# A nanobody against a DUF3892 protein

The site on this target, a DUF3892 domain-containing protein from a Pedobacter species, poses a problem of mixed chemistry. Its strands and adjoining loops present aromatic rings among basic and polar side chains, so a binder must cover nonpolar surface while compensating any polar groups it takes out of water. The binder here is a 118-residue nanobody. None of its variants has been made or assayed; structures and binding effects alike are computed.

Target sequence: MSLIMSRHEIKCIDKSNRTNPNERLEFISGLNGNGTRWRVSQEKAIEGIESGKWEFFIMVNGLEIDIEISIYGHYKILKAKTVVNGLEILLSLPECSY

Starting binder: QVQLVESGGGLVQPGGSLRLSCVASGFTVSDYQINWFRQAPGKEREFVAGVEPGRGRTYYADSVKGRFTVSRDDAKNTVYLQMNSLKPEDTGVYYCKRIEPDDDLGLWGQGTQVTVSS

A model of the two together, with the target as the first chain:
């Protein structure tokens, strides 16, 4: 029996100022059911996915698109599992505001 | 063991100041979003202020902007809430909380009492 796992929509992201797109994602953020905003680093999100604690997805035109771990060189990064019109859609999310 | 422990509460006159501490154990405080909440008797807990993971940007409820300041000392693994110009309306139990996806599993401190009375 697996550990308790929860599934969360990413509403917005924070990007670095780096030029390499594979190094641009810093934080992901969304809302819990009680309205509390959550925010985690890419690294903590990956730890949560790998431990079976969390799953993440984004909404595109009413469709849930899962977020997966991808390998870039020696780094783990997050990407949308399925492209839409050839685009990497995780990096297309709006920047988070406060 | 993973925990948050608040301290620094007390009795203070209106216009006074207090500094609350939220000490994290078992995890690195800068990896997580930490929010302060307060609860007055007979009321629900309400958001007060918080700090982002990483860069440590801070944000505040309208009722405390300009009077309260959140800060984080990564070397001490501690988040602070500096409360100035205190009002009786600020009375309550103050809690810090580690915010995660799925807030039902979030980590709370035990709370520290702040009483502002004339």
């Amino acid at each position: 029996m697996s550990l308790i796992m929860s599934r969360h929509e990413i509403k917005c992201i924070d990007k670095s100022n780096r030029t390499n797109p594979n190094e641009r994602l810093e934080f992901i953020s969304g809302l819990n059911g009680n309205g509390t905003r959550w925010r985690v680093s890419q690294e903590k999100a990956i730890e949560g996915i790998e431990s079976g604690k969390w799953e993440f997805f984004i909404m595109v035109n009413g469709l849930e698109i899962d977020i997966e771990i991808s390998i870039y060189g020696h780094y783990k990064i997050l990407k949308a599992k399925t492209v839409v019109n050839g685009l990497e859609i995780l990096l297309s999310l709006p920047e988070c505001s406060y | 063991q993973v925990q948050l422990v608040e301290s620094g509460g007390g009795l203070v006159q209106p216009g006074g100041s207090l500094r609350l501490s939220c000490v994290a154990s078992g995890f690195t405080v800068s990896d997580y979003q930490i929010n302060w909440f307060r609860q007055a008797p007979g009321k629900e807990r309400e958001f007060v202020a918080g700090v982002e993971p990483g860069r440590g940007r801070t944000y505040y409820a309208d009722s405390v902007k300009g009077r309260f300041t959140v800060s984080r000392d990564d070397a001490k693994n501690t988040v602070y809430l500096q409360m100035n110009s205190l009002k009786p309306e600020d009375t309550g139990v103050y809690y810090c909380k580690r915010i995660e996806p799925d807030d039902d599993l979030g980590l709370w401190g035990q709370g520290t009492q702040v009483t502002v009375s004339s």

Numbering runs sequentially along each chain, following no antibody scheme, and CDR1 to CDR3 are the nanobody's binding loops. Each step mutates the running best binder and is compared with it.

## 1. G54L

Binder Gly54, in CDR2, only grazes target Phe27. Our model estimates that G54L boosts binding. The leucine rests against that ring, probably burying nonpolar surface that glycine cannot cover. The mutation is carried forward.

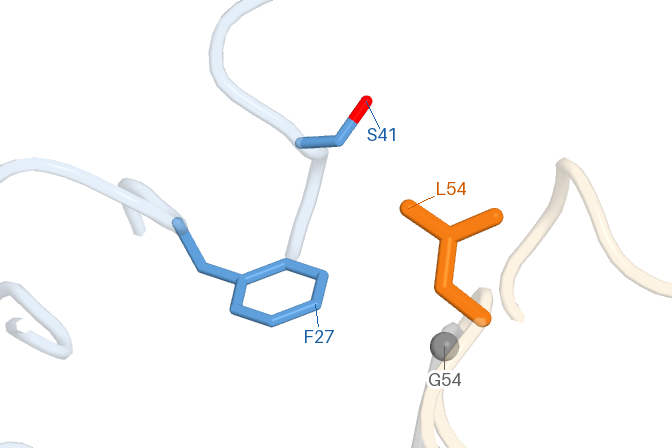
G54L beside target Phe27 and Ser41, with the old residue in gray, the new in orange and the target's in blue. In every panel, a dashed line is a polar contact in that particular model; the text goes by what most predictions agree on, which may be fewer bonds.

## 2. I99T and L105E

In CDR3, binder Ile99 lies against target Thr36 and Trp38, while binder Leu105 has no stable partner. The double mutant is predicted to associate far less readily than the running best and is dropped. It cannot be placed reliably on the target. Both mutations trade hydrocarbon for polar groups, and either could be responsible.

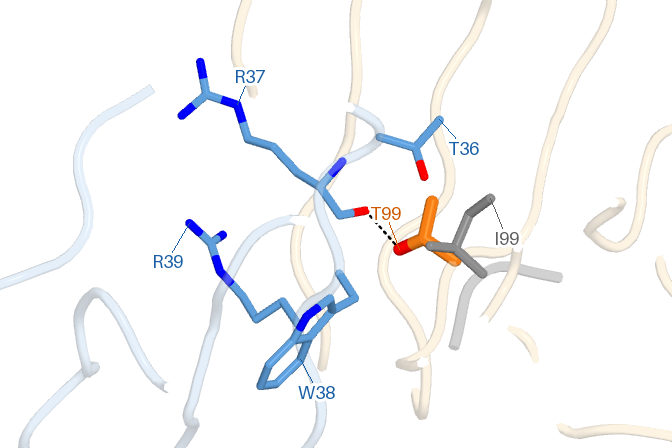
I99T beside target Thr36, Arg37, Trp38 and Arg39.

## 3. Q33Y and N35H

In CDR1, binder Gln33 touches target Trp38 and hydrogen-bonds to the backbone of the flanking Arg37 and Arg39. Binder Asn35 just reaches target Thr36. Against the running best, the pair is predicted to make a better binder, and both mutations are kept.

Tyr33 lies along target Arg37, Trp38 and Arg39, hydrogen-bonding to the first, and His35 settles on target Thr36. Binder Asp31 and Tyr32 leave target Lys44, the aspartate moving its salt bridge to target Arg39 and meeting Phe27. Fuller coverage of the strand may explain the gain, which cannot be assigned to either mutation alone.

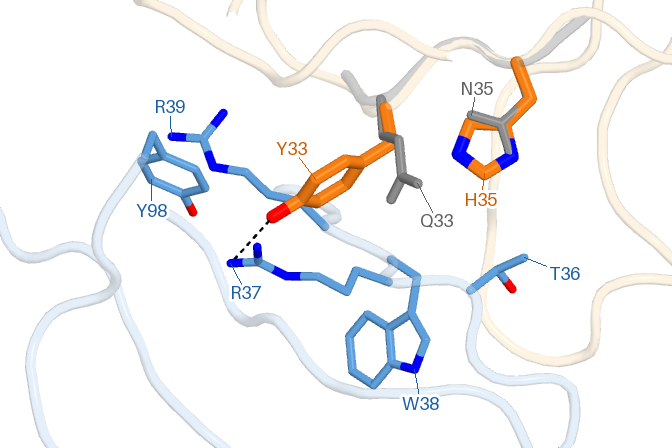
Q33Y and N35H beside target Thr36 to Arg39 and Tyr98, with the old binder superimposed on the new pose.

## 4. P53S and P101L

Binder Pro53, in CDR2, touches target Arg39 and Tyr98. Binder Pro101, in CDR3, nests among target His8, Trp38, Val40, Trp54 and Phe56, with a backbone hydrogen bond to that Trp54. Our model estimates that the pair sharply diminishes binding, and it is discarded. No dependable complex emerges. Losing either proline could disturb both packing and loop shape.

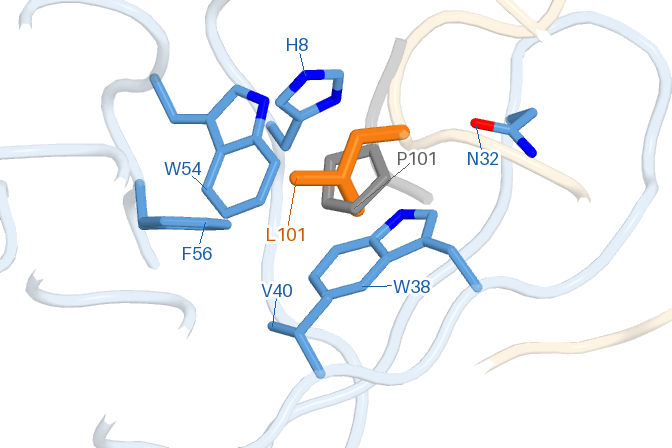
P101L among target His8, Asn32, Trp38, Val40, Trp54 and Phe56.

## 5. E100Y and P101L

Binder Glu100 forms a salt bridge with target Lys53, touches target Trp54 and bonds through its backbone to target Asn32. Its neighbour Pro101 fills the aromatic pocket. This variant is expected to associate far less readily and is dropped. Its placement is uncertain. Suspicion falls on the recurring leucine, although the tyrosine may contribute.

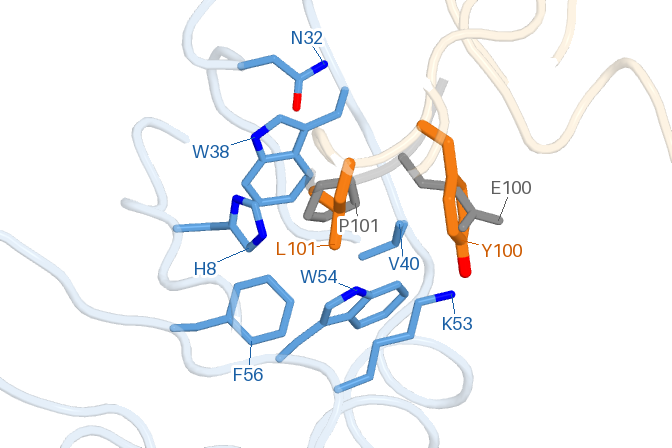
E100Y and P101L with target residues including Trp38, Lys53, Trp54 and Phe56.

## 6. Y33N and P53I

Binder Tyr33 covers target Arg37 to Arg39, and binder Pro53 meets target Arg39 and Tyr98. The two mutations are predicted to leave a far poorer binder, and neither is kept. No trustworthy pose results. Asparagine may cover too little of the strand, or branched isoleucine may fit badly in place of the proline.

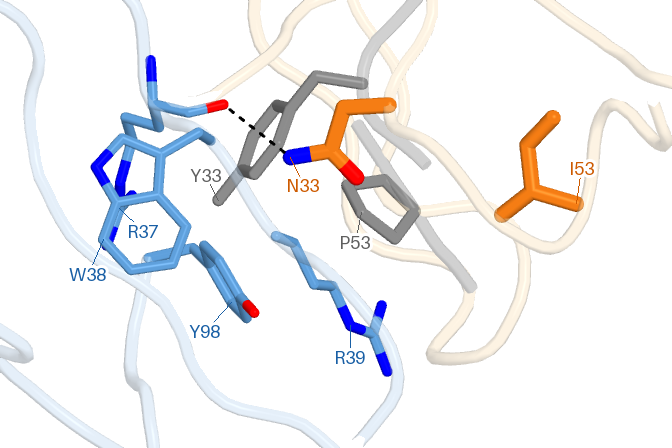
Y33N and P53I beside target Arg37, Trp38, Arg39 and Tyr98.

## 7. P53E and P101L

Binder Pro53, against target Arg39 and Tyr98, becomes acidic, while the binder's pocket-filling Pro101 becomes leucine. Our model estimates a large loss of binding, so the running best stands. With no reliable structure, there is no evidence that the glutamate pairs with the nearby arginine, and the two effects cannot be separated.

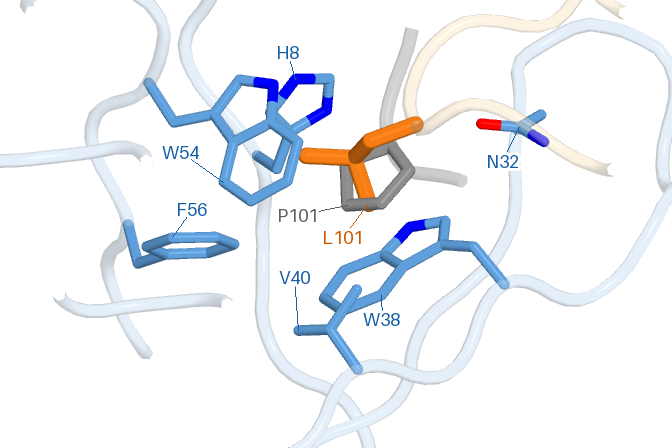
P101L with target His8, Asn32, Trp38, Val40, Trp54 and Phe56.

## 8. R55W and D102S

Binder Arg55, in CDR2, hydrogen-bonds to the backbone of target Tyr98. Binder Asp102, in CDR3, touches target Ser6 and makes backbone hydrogen bonds to target His8 and Asn32. The variant is predicted to associate less readily and is set aside.

Trp55 only brushes the tyrosine, whose backbone now bonds to binder Arg57. Ser102 retains just the bond to target Asn32, and binder Asp103 lets go of target Asn34. A loosened CDR3 is a plausible cause, though the tryptophan may share the blame.

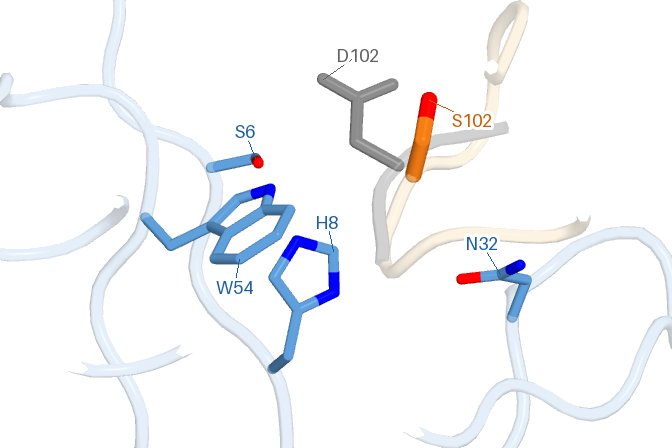
D102S beside target Ser6, His8, Asn32 and Trp54.

## 9. R55G

This mutation removes the side chain by which binder Arg55 reaches the backbone of target Tyr98. Against the running best, binding is predicted to be about unchanged, and arginine stays. Glycine makes no lasting contact, but binder Glu52 now touches the tyrosine. The hydrogen bond appears dispensable or easily offset.

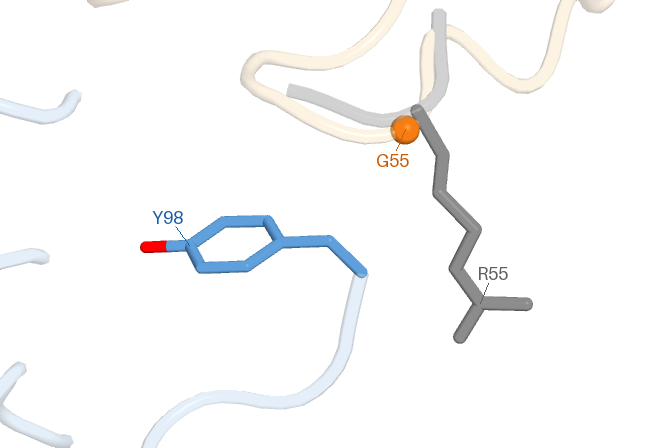
R55G beside target Tyr98.

## 10. E100M

Binder Glu100 pairs with target Lys53 and leans on target Trp54. Our model estimates that E100M strengthens binding, and it is carried forward. Methionine gives up the salt bridge, keeps the backbone bond to target Asn32 and lies against target Val40, Lys44 and Trp54. Binder Leu105 also reaches that tryptophan. A flexible nonpolar chain probably gains more from burial here than a carboxylate, costly to desolvate, gains from ion pairing.

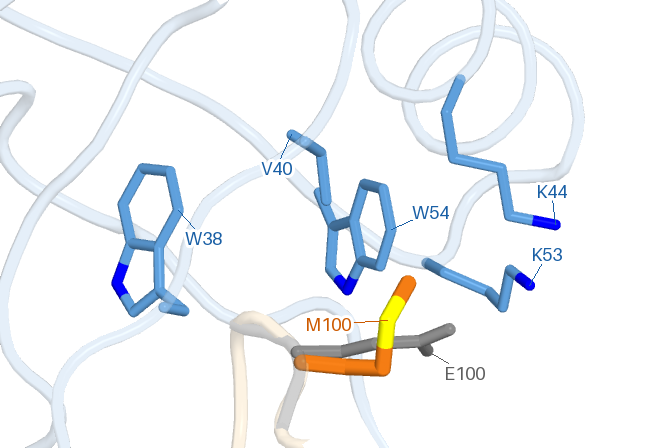
E100M among target Trp38, Val40, Lys44, Lys53 and Trp54.

## 11. P53D

Binder Pro53, which rests on target Arg39 and Tyr98, now changes alone. The variant is expected to associate far less readily and is dropped. No well-defined complex is found. Proline's ring probably supplies packing or loop geometry that aspartate cannot, a reading consistent with the serine, isoleucine and glutamate double mutants.

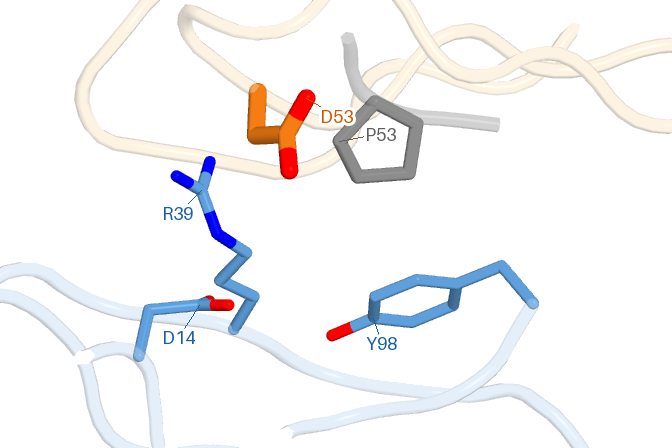
P53D beside target Asp14, Arg39 and Tyr98.

## 12. D102Y

Binder Asp102 sits against target Ser6, its backbone bonded to target His8 and Asn32. D102Y is predicted to leave a far poorer binder than the running best and is not kept. Tyrosine holds on to target Asn32 but loses the other two partners, and binder Tyr33, Asp103 and Leu105 also shed contacts. The ring may be too bulky for the loop to seat properly; since serine loses the same two partners, aspartate's shape or charge may matter too.

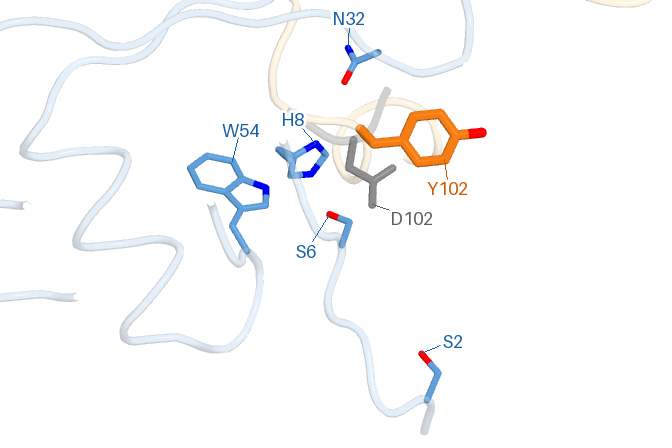
D102Y beside target Ser2, Ser6, His8, Asn32 and Trp54.

## 13. R57Y and D103Y

Binder Arg57, in CDR2, touches target Tyr98, and binder Asp103, in CDR3, hydrogen-bonds to target Asn34. Our model estimates that the pair greatly weakens binding, and it is discarded. Tyr57 keeps the same partner, while Tyr103 lies on target Asn32 and Asn34 without the hydrogen bond. Binder Leu105 leaves target Trp54, although binder Arg98 also escapes the like charge of target Lys44. These modest changes do not fully explain so large a loss.

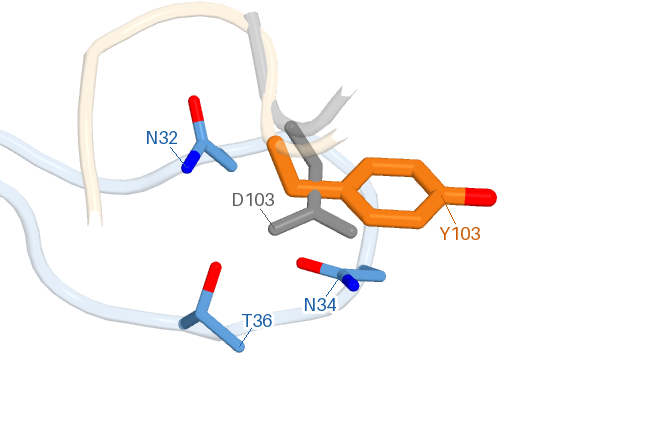
D103Y beside target Asn32, Asn34 and Thr36.

## 14. H35K

Binder His35 rests on target Thr36. The H35K variant is predicted to associate far less readily, so histidine stays. Lysine finds no steady partner and the binder shifts, losing backbone bonds to target Trp54 and His8 and contact with target Ser6. A long, charged chain seems to seat poorly where the compact ring fits and the original asparagine is tolerated.

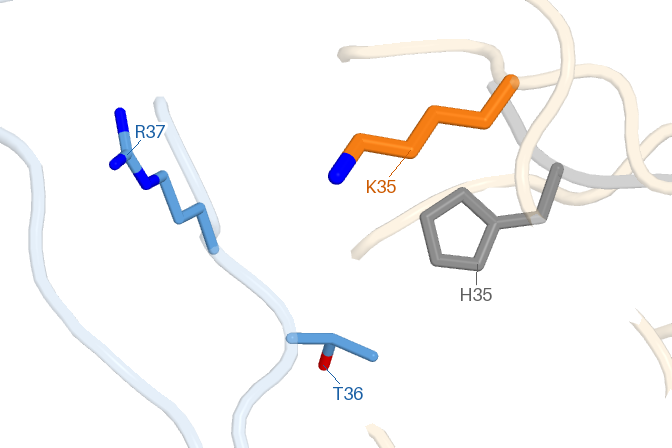
H35K beside target Thr36 and Arg37.

## 15. L105V

In the running best, binder Leu105 touches target Lys53 and Trp54. L105V is predicted to make a poorer binder and is dropped. Valine, apparently too short, holds neither partner. Binder Asp102 and Asp103 also lose their bonds to target His8 and Asn34, suggesting that leucine helps position the loop.

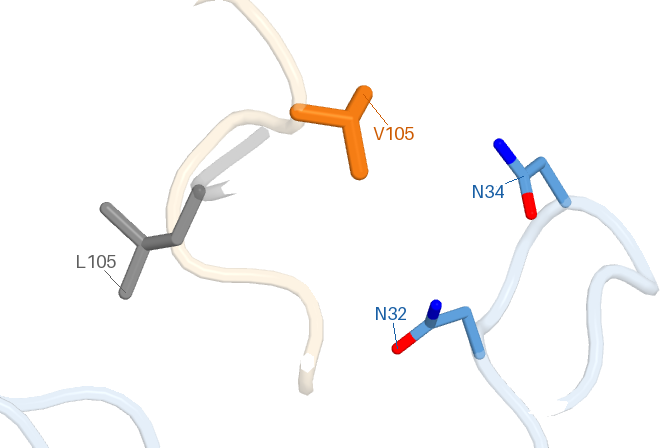
L105V with target Asn32 and Asn34, the old binder superimposed on the new pose.

## 16. D31K and P101L

Binder Asp31 touches target Phe27 and holds target Arg39 by a salt bridge and a backbone bond; binder Pro101 occupies the aromatic pocket. Our model estimates a steep fall in binding, and neither mutation is kept. The binder has no convincing placement. Lysine could repel the arginine, but P101L accompanies large losses without it.

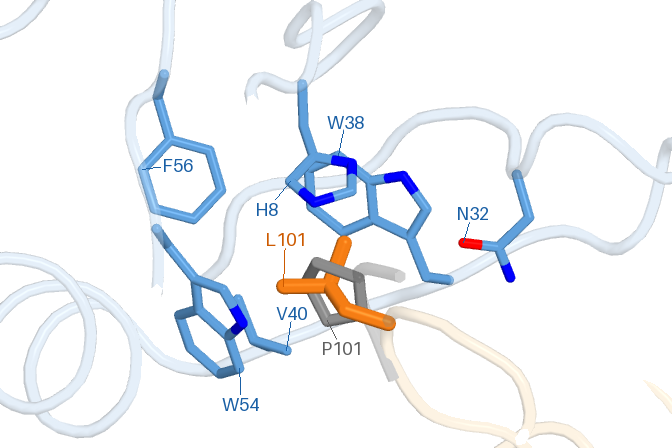
P101L beside target His8, Asn32, Trp38, Val40, Trp54 and Phe56.

## 17. P101F and D102L

Larger nonpolar residues replace binder Pro101, in the pocket, and binder Asp102, beside target Ser6, His8 and Asn32. The variant is expected to associate far less readily and is discarded. Its bound geometry is unresolved. Phenylalanine may overfill the pocket, or losing the aspartate may be enough.

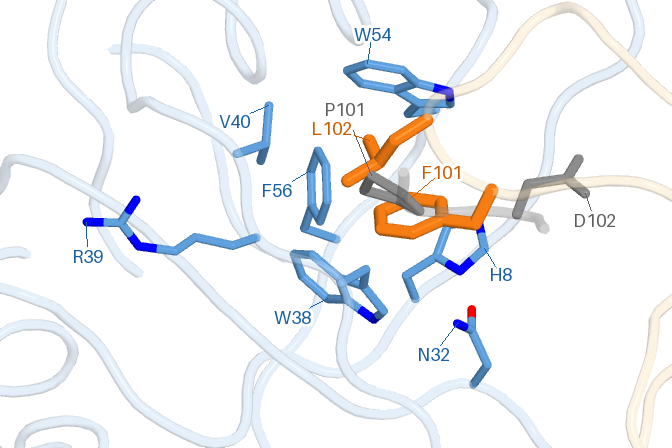
P101F and D102L with target residues including His8, Asn32, Trp38, Trp54 and Phe56.

## 18. D31E

Binder Asp31, against target Phe27 and paired with target Arg39, grows by one methylene. Against the running best, D31E is predicted to leave binding essentially unchanged, and aspartate stays. Glutamate keeps the ring contact and backbone bond but loses the salt bridge, which therefore seems to contribute little.

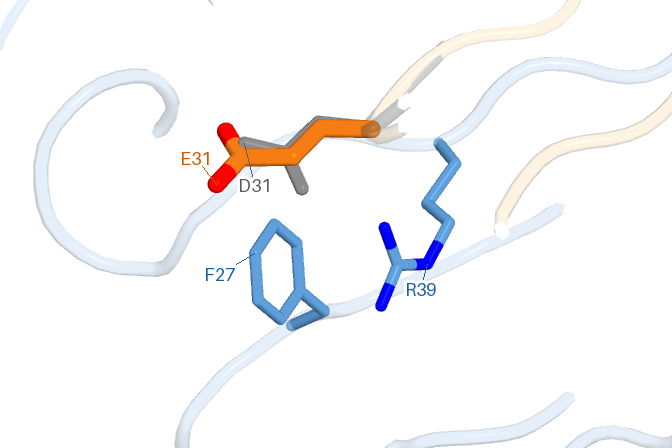
D31E beside target Phe27 and Arg39.

## What this target wants from a binder

The overall best design carries G54L, Q33Y, N35H and E100M. It is predicted to bind far better than the starting nanobody, through a confidently modelled interface.

Final binder: QVQLVESGGGLVQPGGSLRLSCVASGFTVSDYYIHWFRQAPGKEREFVAGVEPLRGRTYYADSVKGRFTVSRDDAKNTVYLQMNSLKPEDTGVYYCKRIMPDDDLGLWGQGTQVTVSS

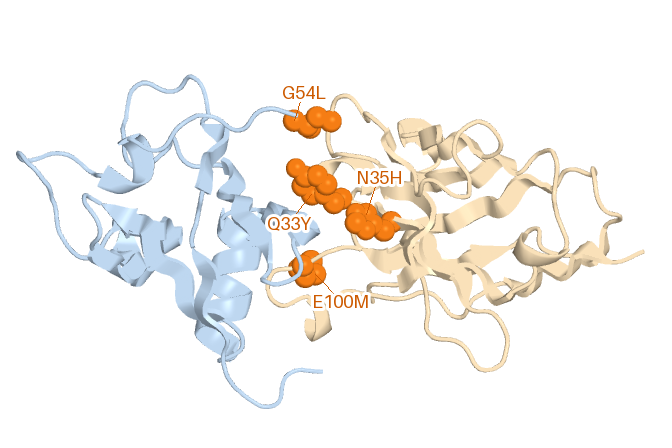
The whole final complex, with the target pale blue, the binder pale orange and the side chains that differ from the start as orange spheres.

The predictions favor a closely fitted CDR3. Binder Pro101 fills the target's aromatic pocket, Ile99 meets target Trp38, and nonpolar chains with enough reach, Met100 and Leu105, cover target Trp54. Binder Asp102 and Asp103 secure the polar rim at target Ser6, His8, Asn32 and Asn34.

In CDR1, they favor the rings of Tyr33 and His35, introduced together, along target Thr36 to Arg39. In CDR2, they favor Pro53 beside a nonpolar Leu54, both of which finally rest on target Arg39 and Tyr98. Salt bridges appear less important: binder position 31 accepts either acid, and position 100 does better with methionine. Binder position 55 needs no side chain.

The predictions argue against replacing binder Pro53 or Pro101, although the latter is only ever changed alongside another residue. They also disfavor lysine at 35, tyrosine at 102 and valine at 105, as well as the paired polar mutations at 99 and 105 and the paired tyrosines at 57 and 103. Added nonpolar surface seems to help where loop shape and backbone hydrogen bonds in CDR3 are preserved.